Student: The target is a PqqD family protein from Actinomycetes: MSEEPTIRLRPGAVSWREAEGEVIALDLGTSDYLGVNATGAALWTRIAEGSTEAELVGVLQAQFDVSADRAAADVAAFVGDLRTRGLLET

The starting antibody Fv, numbered sequentially along each chain, is: VH: QVQLLQGGAGLLKPSETLSLTCAVYGGSIEDMIVSWIRQPPGKGLEWIGEINNSERTNYNPSLESRISISVDTSKNQVFLRVRFVTAADTAVYFCSGLGSPEDSGEPEEIWGQGTMVTVSS VL: DIVMTQSPLSLPVTPGEPASISCRSSQSLYKILGYSALVWYLQKPGQAPHLLIYLASIRDSGVPGRFSGSGSGTDFTLKISRVEVEDVGVYYCMQSLQYPFTFGQGTKLEIK

This is the structural model for those sequences.
Amino acid sequence: MSEEPTIRLRPGAVSWREAEGEVIALDLGTSDYLGVNATGAALWTRIAEGSTEAELVGVLQAQFDVSADRAAADVAAFVGDLRTRGLLET
Amino acid sequence: QVQLLQGGAGLLKPSETLSLTCAVYGGSIEDMIVSWIRQPPGKGLEWIGEINNSERTNYNPSLESRISISVDTSKNQVFLRVRFVTAADTAVYFCSGLGSPEDSGEPEEIWGQGTMVTVSS
Amino acid sequence: DIVMTQSPLSLPVTPGEPASISCRSSQSLYKILGYSALVWYLQKPGQAPHLLIYLASIRDSGVPGRFSGSGSGTDFTLKISRVEVEDVGVYYCMQSLQYPFTFGQGTKLEIK
Repeated sequence: MSEEPTIRLRPGAVSWREAEGEVIALDLGTSDYLGVNATGAALWTRIAEGSTEAELVGVLQAQFDVSADRAAADVAAFVGDLRTRGLLET
Repeated sequence: QVQLLQGGAGLLKPSETLSLTCAVYGGSIEDMIVSWIRQPPGKGLEWIGEINNSERTNYNPSLESRISISVDTSKNQVFLRVRFVTAADTAVYFCSGLGSPEDSGEPEEIWGQGTMVTVSS
Repeated sequence: DIVMTQSPLSLPVTPGEPASISCRSSQSLYKILGYSALVWYLQKPGQAPHLLIYLASIRDSGVPGRFSGSGSGTDFTLKISRVEVEDVGVYYCMQSLQYPFTFGQGTKLEIK
């Protein structure tokens, strides 16, 4: 059956704020800032609440008029980057 | 509500080691960056250094050879040590914590009450 | 090190009137997405500093709306639209762009 995992920010990983449709985040483990543009901010907001990869693809398709293949690739890249940075729950 | 409570010795002789503690209540040091800042009497603020929640440190180069900042997660405490103190190290020492609030992710910055440290001449 | 210069260093005000404090940096504090790594603190008499504004313009939670921060690059301003007696203390700017973080000299706001 479907066992799609929930993608969520790791507690205590970042301190962040939404500003003008974008996200500015401070990585509390590296002391580095990262900026997230409007497309990524839509994903970030959902990930902060907890989301599945399928739901994230739907967010991009609904808001940005992109194909399912393009949306899936963009979600995979964004989530992959967050995972590489260690910002997601495991 | 997160609170930082400071402790440690306040009166020292030259060449001694200053040891200060910063205890976190109502939160976890594993969720924050903790900084130390000092203020000589009647003067401005000087950033000493920080320790992030991966236990990486960044120190003011002016003090780097004499200081260490460390953490004990089991006690939920951060420590500052300053070796070989002189009268120039007389100041109020503050700890400051920058963390992520549980329900919004927005930054929360809380300061300890400060500890007056006097190095006799 | 980035040098932070505040003016004025002493600011006597009458309650109900506006106040403005300038902070200049020796180099650009531009950080990301148009925001600058500039922080404003207030140290009330006998207290530790507390955060007012971060990223030059973002008000910390619980800070009264009469406080606002502006500026980018090297020139920054903290404004108080209507000074209240409880606003007395020393105001510091700090840059958080590069280590070591550095403070301005402070601006003492007093009721005249």

All structures and binding outcomes here are computational estimates, not measurements.

Does heavy-chain Ser104Tyr bring about stronger predicted binding than the starting design has?

Tutor: No, predicted binding is about the same. Serine at this CDR-H3 position only grazes target Trp16, and the larger tyrosine merely brushes Trp16 and Ala48. The starting design remains the running best.

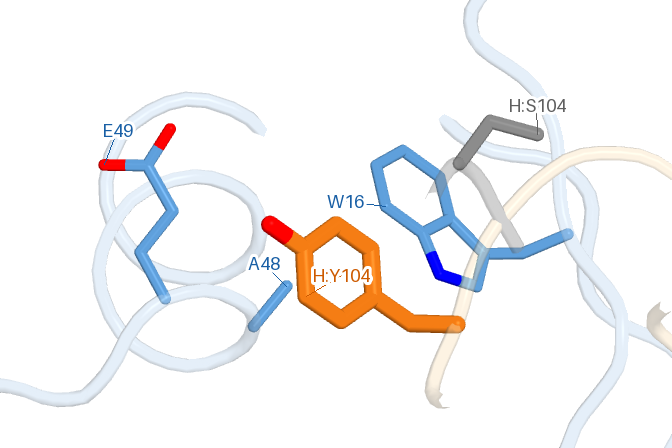
Heavy-chain Ser104Tyr near target Trp16 and Ala48, with the old side chain gray, the new one orange and target residues blue. In every panel, a dashed line is a polar contact in that particular model; the discussion ignores those that don't recur across predictions.

Student: Would the heavy-chain Ile33Leu variant bind better or worse?

Tutor: Worse, by prediction. This CDR-H1 isoleucine rests against target Leu28 and Ser31, which leucine hardly reaches. Both are hydrophobic, so shape probably makes the difference.

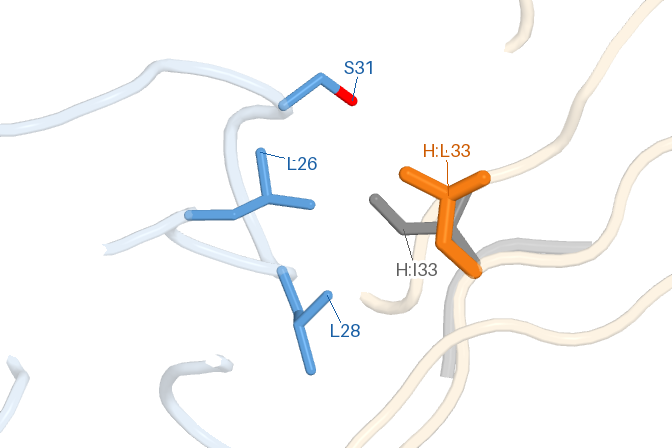
Heavy-chain Ile33Leu beside target Leu28 and Ser31.

Student: Does heavy-chain Arg56Lys help or hurt?

Tutor: Neither, in the model. Arginine in CDR-H2 skims target Gly29 and Thr30, while lysine makes no lasting contact, so there seems little to lose.

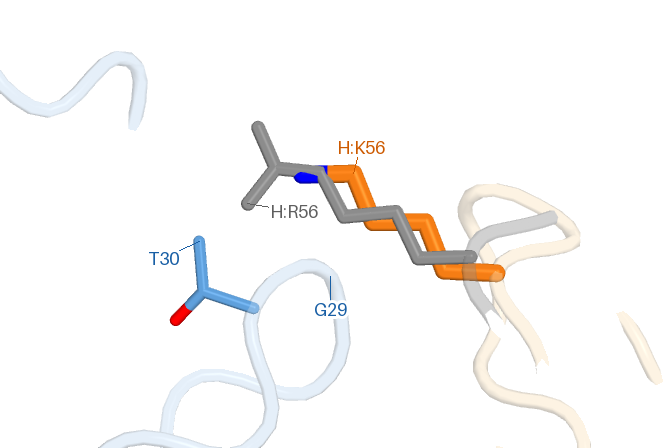
Heavy-chain Arg56Lys near target Gly29 and Thr30.

Student: Do light-chain Leu33Lys and Ile58Phe together strengthen binding?

Tutor: Yes, stronger binding is predicted, and both join the running best. In CDR-L1, lysine keeps leucine's contacts with target Glu22 and Gly35 and adds a salt bridge to Glu22. In CDR-L2, phenylalanine covers target Ala19 as well as Arg17. Either mutation, or both, could explain the gain.

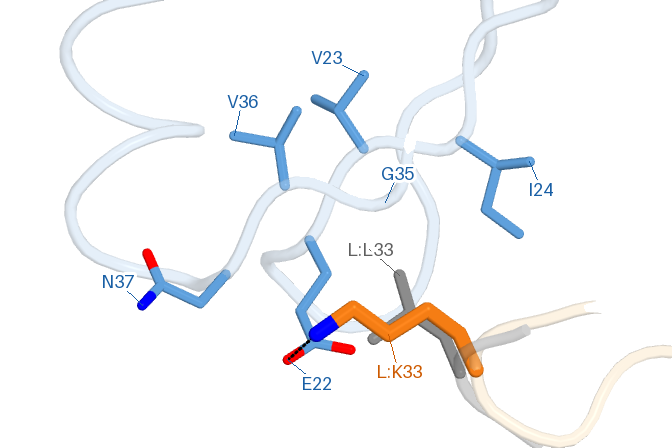
Light-chain Leu33Lys with target Glu22 and Gly35.

Student: Would heavy-chain Gly105Tyr bind better or worse than that?

Tutor: Better, as computed, so it is carried forward. This CDR-H3 position keeps its backbone hydrogen bond with target Trp16, and the new ring lies against that tryptophan, plausibly supplying packing that glycine cannot. Heavy-chain Ser100 also trades packing for hydrogen bonds with target Ser15.

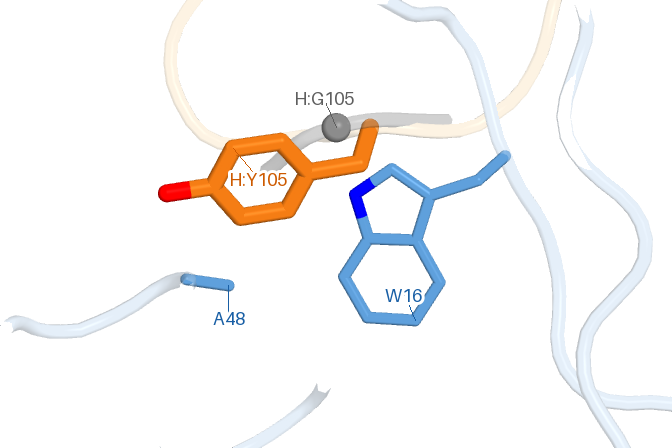
Heavy-chain Gly105Tyr with target Trp16 and Ala48.

Student: Does pairing heavy-chain Asn52Gly with Tyr105Asp help or hurt?

Tutor: It hurts predicted binding badly. Glycine in CDR-H2 loses asparagine's hydrogen bonds to target Gly29 and Ser31. Aspartate still contacts target Trp16, but puts a charge where an aromatic ring was. Either could be costly.

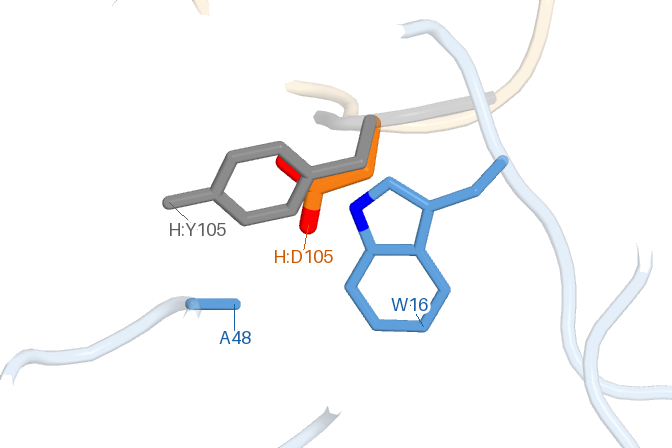
Heavy-chain Tyr105Asp with target Trp16 and Ala48.

Student: Do heavy-chain Ser54Gln and light-chain Tyr35Leu bring stronger binding?

Tutor: No, modelled binding weakens. Glutamine in CDR-H2 stays against target Gly29 but loses serine's hydrogen bond. Leucine in CDR-L1 still meets target Ile24, though light-chain Phe58 no longer does. This round cannot separate the two mutations.

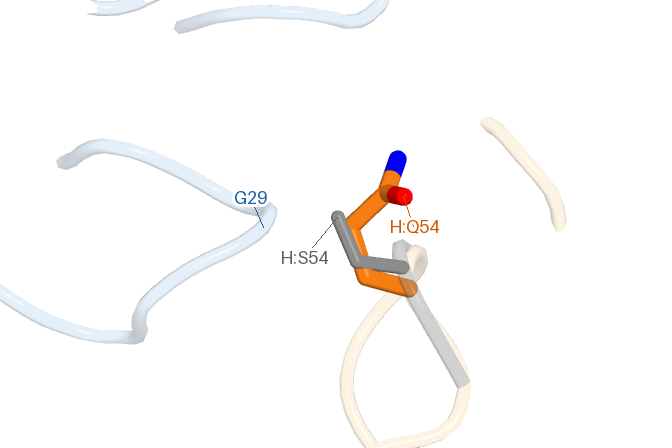
Heavy-chain Ser54Gln beside target Gly29.

Student: Would heavy-chain Asn53Ser bind better or worse than the running best?

Tutor: Neither; the prediction is about the same. Serine gives up the hydrogen bond to target Gly12 but still bonds to the target backbone at Leu28 and Gly29, which may suffice.

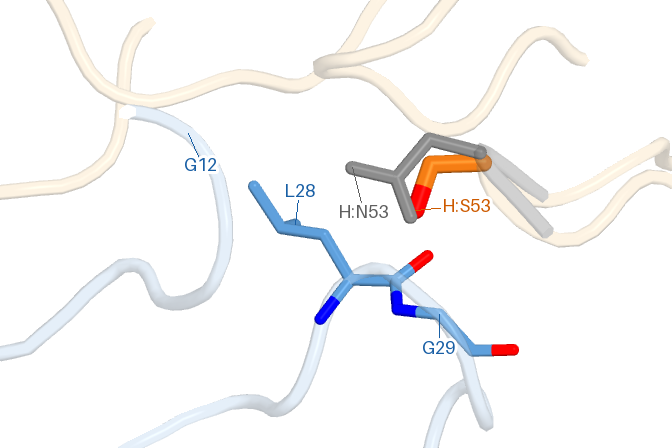
Heavy-chain Asn53Ser with target Gly12, Leu28 and Gly29.

Student: Does heavy-chain Ser100Ala help or hurt?

Tutor: It is predicted to hurt. Alanine touches target Ser15 without serine's hydrogen bonds. The missing hydroxyl may matter, although those bonds also vanish in the previous round at no clear cost.

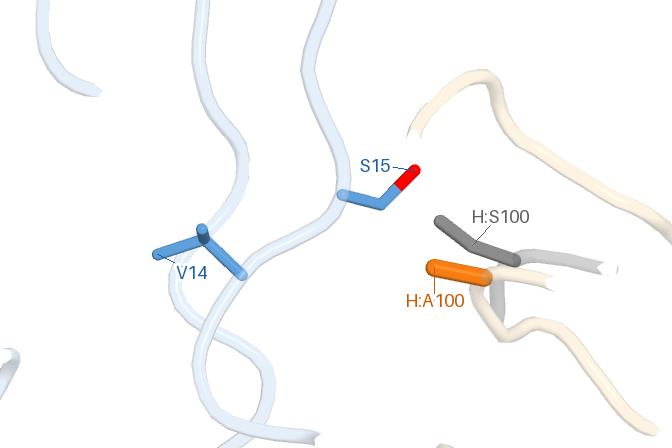
Heavy-chain Ser100Ala near target Val14 and Ser15.

Student: Do heavy-chain Ser54Asn and Gly99Ser strengthen binding?

Tutor: No, computed binding weakens. Asparagine preserves the contacts with target Gly29, but the new serine in CDR-H3 loses glycine's backbone hydrogen bond to target Ser15, and neighbouring bonds rearrange. The loop may need glycine's flexibility, though that mutation is not isolated.

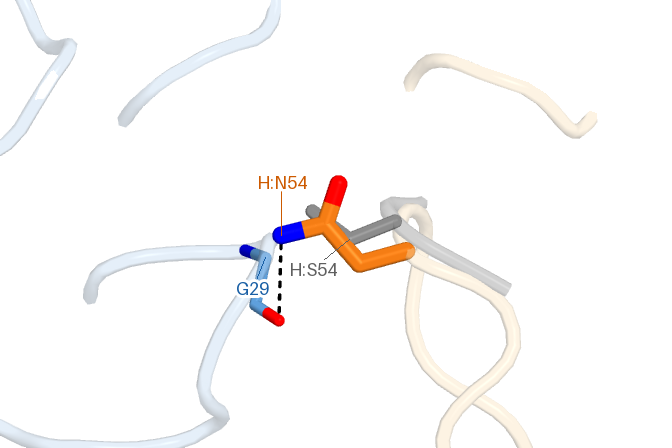
Heavy-chain Ser54Asn beside target Gly29.

Student: Would light-chain Ile32Val bind better or worse?

Tutor: About the same, by prediction. The shorter valine lets go of target Gly35 but holds Tyr33 and Leu34, apparently enough hydrophobic contact.

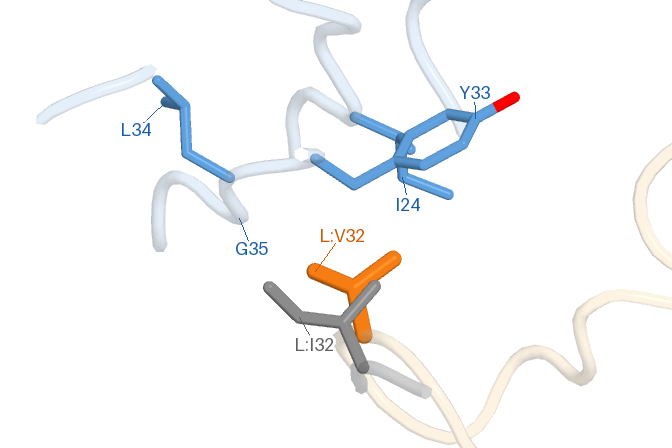
Light-chain Ile32Val with target Tyr33, Leu34 and Gly35.

Student: Does heavy-chain Asn52Thr with Tyr105Gly help or hurt?

Tutor: Neither, in the model, so the running best stands. Threonine keeps the hydrogen bond to target Gly29 but not to Ser31. Glycine keeps the backbone bond with target Trp16 but gives up the ring's packing. Since tyrosine was favored earlier, threonine may be offsetting its loss.

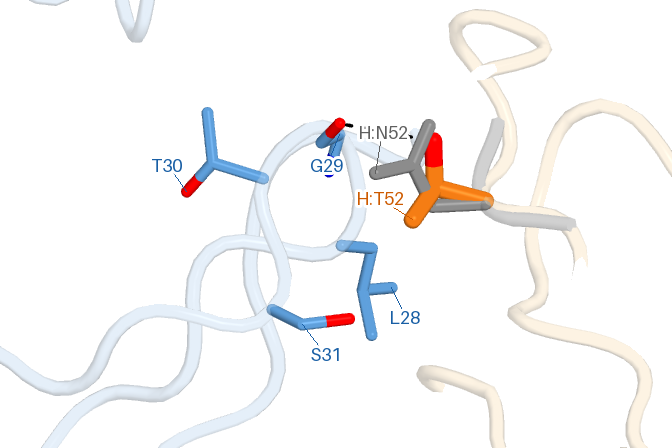
Heavy-chain Asn52Thr near target Gly29, Thr30 and Ser31.

Student: Does heavy-chain Leu98Lys bring about stronger binding?

Tutor: No, predicted binding is far weaker. Leucine in CDR-H3 sits against target Leu26, whereas lysine hydrogen-bonds to target Ser31 instead. Heavy-chain Asn52 and Asn53 lose bonds to target Ser31 and Leu28, respectively. A charge probably suits this hydrophobic spot poorly.

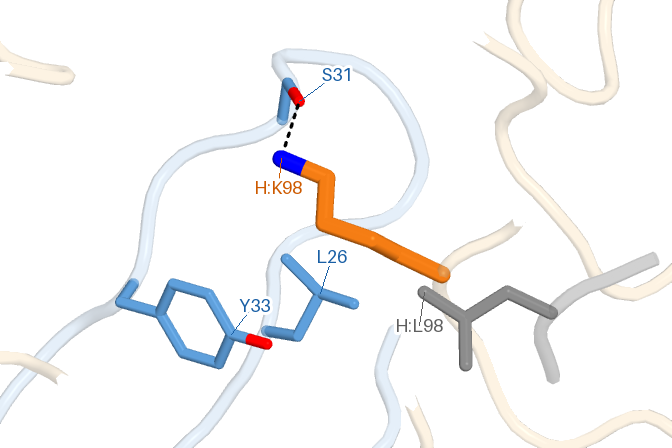
Heavy-chain Leu98Lys with target Leu26, Ser31 and Tyr33.

Student: Would heavy-chain Leu98Ile with light-chain Tyr35Ile bind better or worse?

Tutor: Worse, as modelled. The positions still touch target Leu26 and Ile24, respectively, but light-chain Ile32 loses target Tyr33 and Gly35. Altered side-chain shape at either site may disturb nearby packing.

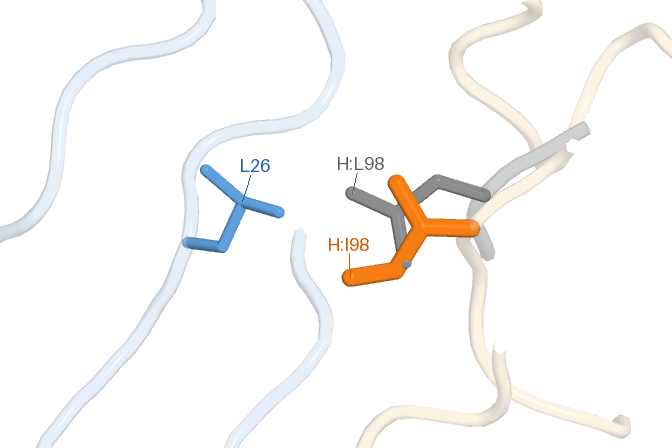
Heavy-chain Leu98Ile beside target Leu26.

Student: Does heavy-chain Asn52Thr alone help or hurt?

Tutor: It helps predicted binding and enters the running best. Threonine drops the hydrogen bond to target Ser31, keeps the one to Gly29's backbone, and now nestles against Thr30. Its hydroxyl and methyl groups plausibly let it both bond and pack on this target loop.

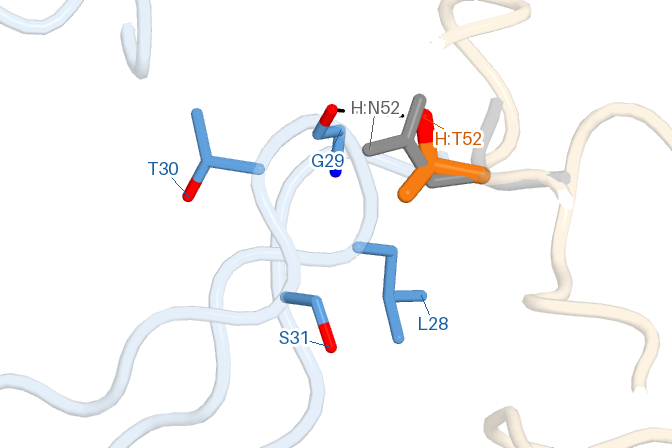
Heavy-chain Asn52Thr with target Gly29, Thr30 and Ser31.

Student: Does heavy-chain Ser54Arg strengthen binding?

Tutor: No, expected binding roughly matches the running best. Arginine stays against target Gly29, loses the hydrogen bond, and nears the likewise positive target Arg10. The contacts don't explain why this goes unpenalized.

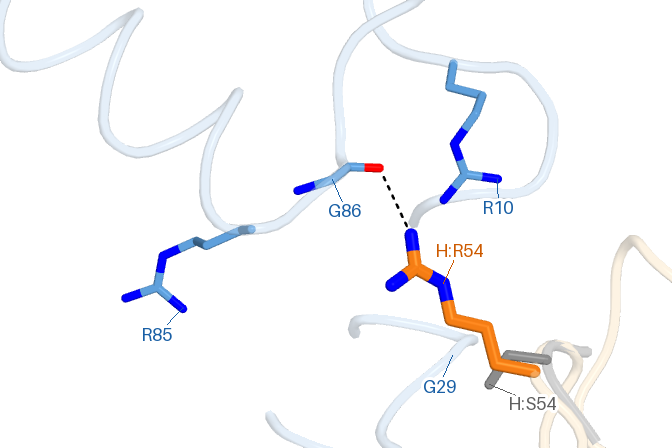
Heavy-chain Ser54Arg near target Arg10 and Gly29.

Student: Would light-chain Tyr35Gln with Leu55Met bind better or worse?

Tutor: Worse, by prediction. Glutamine keeps target Ile24 but loses Ala19, while methionine in CDR-L2 keeps target Tyr33 but loses Ile24. Thinner hydrophobic coverage, from either mutation, is a likely cause.

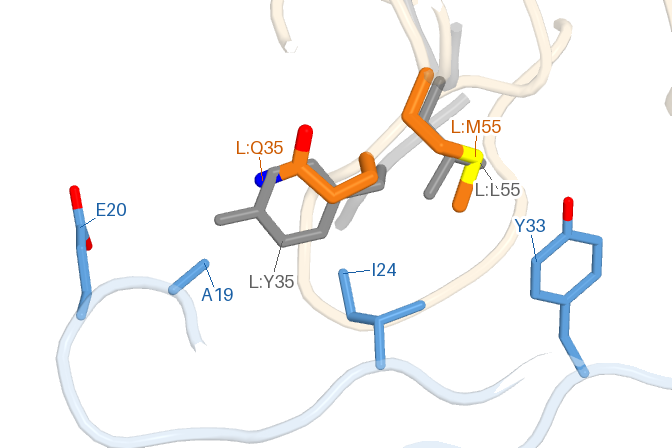
Light-chain Tyr35Gln and Leu55Met with target Ala19, Ile24 and Tyr33.

Student: Which design comes out best overall?

Tutor: The one with heavy-chain Asn52Thr and Gly105Tyr plus light-chain Leu33Lys and Ile58Phe. It is predicted to bind far better than the start, with a confidently modelled interface. Its sequence is: VH: QVQLLQGGAGLLKPSETLSLTCAVYGGSIEDMIVSWIRQPPGKGLEWIGEITNSERTNYNPSLESRISISVDTSKNQVFLRVRFVTAADTAVYFCSGLGSPEDSYEPEEIWGQGTMVTVSS VL: DIVMTQSPLSLPVTPGEPASISCRSSQSLYKIKGYSALVWYLQKPGQAPHLLIYLASFRDSGVPGRFSGSGSGTDFTLKISRVEVEDVGVYYCMQSLQYPFTFGQGTKLEIK

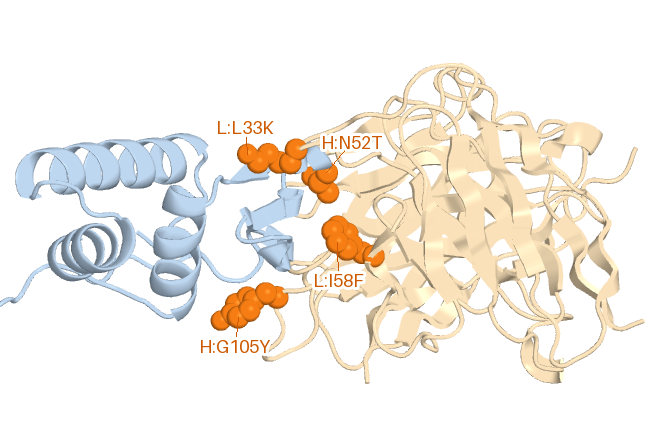
The final complex, with the target pale blue, the binder pale orange and the mutated side chains as orange spheres.

Student: So what does this target want from a binder?

Tutor: On the heavy chain, the predictions favor Leu98 against target Leu26, Ile33 against target Leu28, and a tyrosine at 105 that adds packing to backbone pairing with target Trp16. They also favor small hydroxyl-bearing residues: heavy-chain Thr52 at target Gly29 and Thr30, and heavy-chain Ser100 at target Ser15.

On the light chain, they favor positive Lys33 by target Glu22 together with aromatic Phe58 over target Arg17, Ala19 and Ile24. Light-chain Tyr35 looks worth keeping, since every replacement fares worse, though always alongside another mutation.

Heavy-chain positions 53, 54, 56 and 104 and light-chain position 32 tolerate the single mutations tried, without gain. The predictions disfavor leucine at heavy-chain 33 and alanine at heavy-chain 100, and above all lysine at heavy-chain 98 or the pairing of heavy-chain Gly52 with Asp105.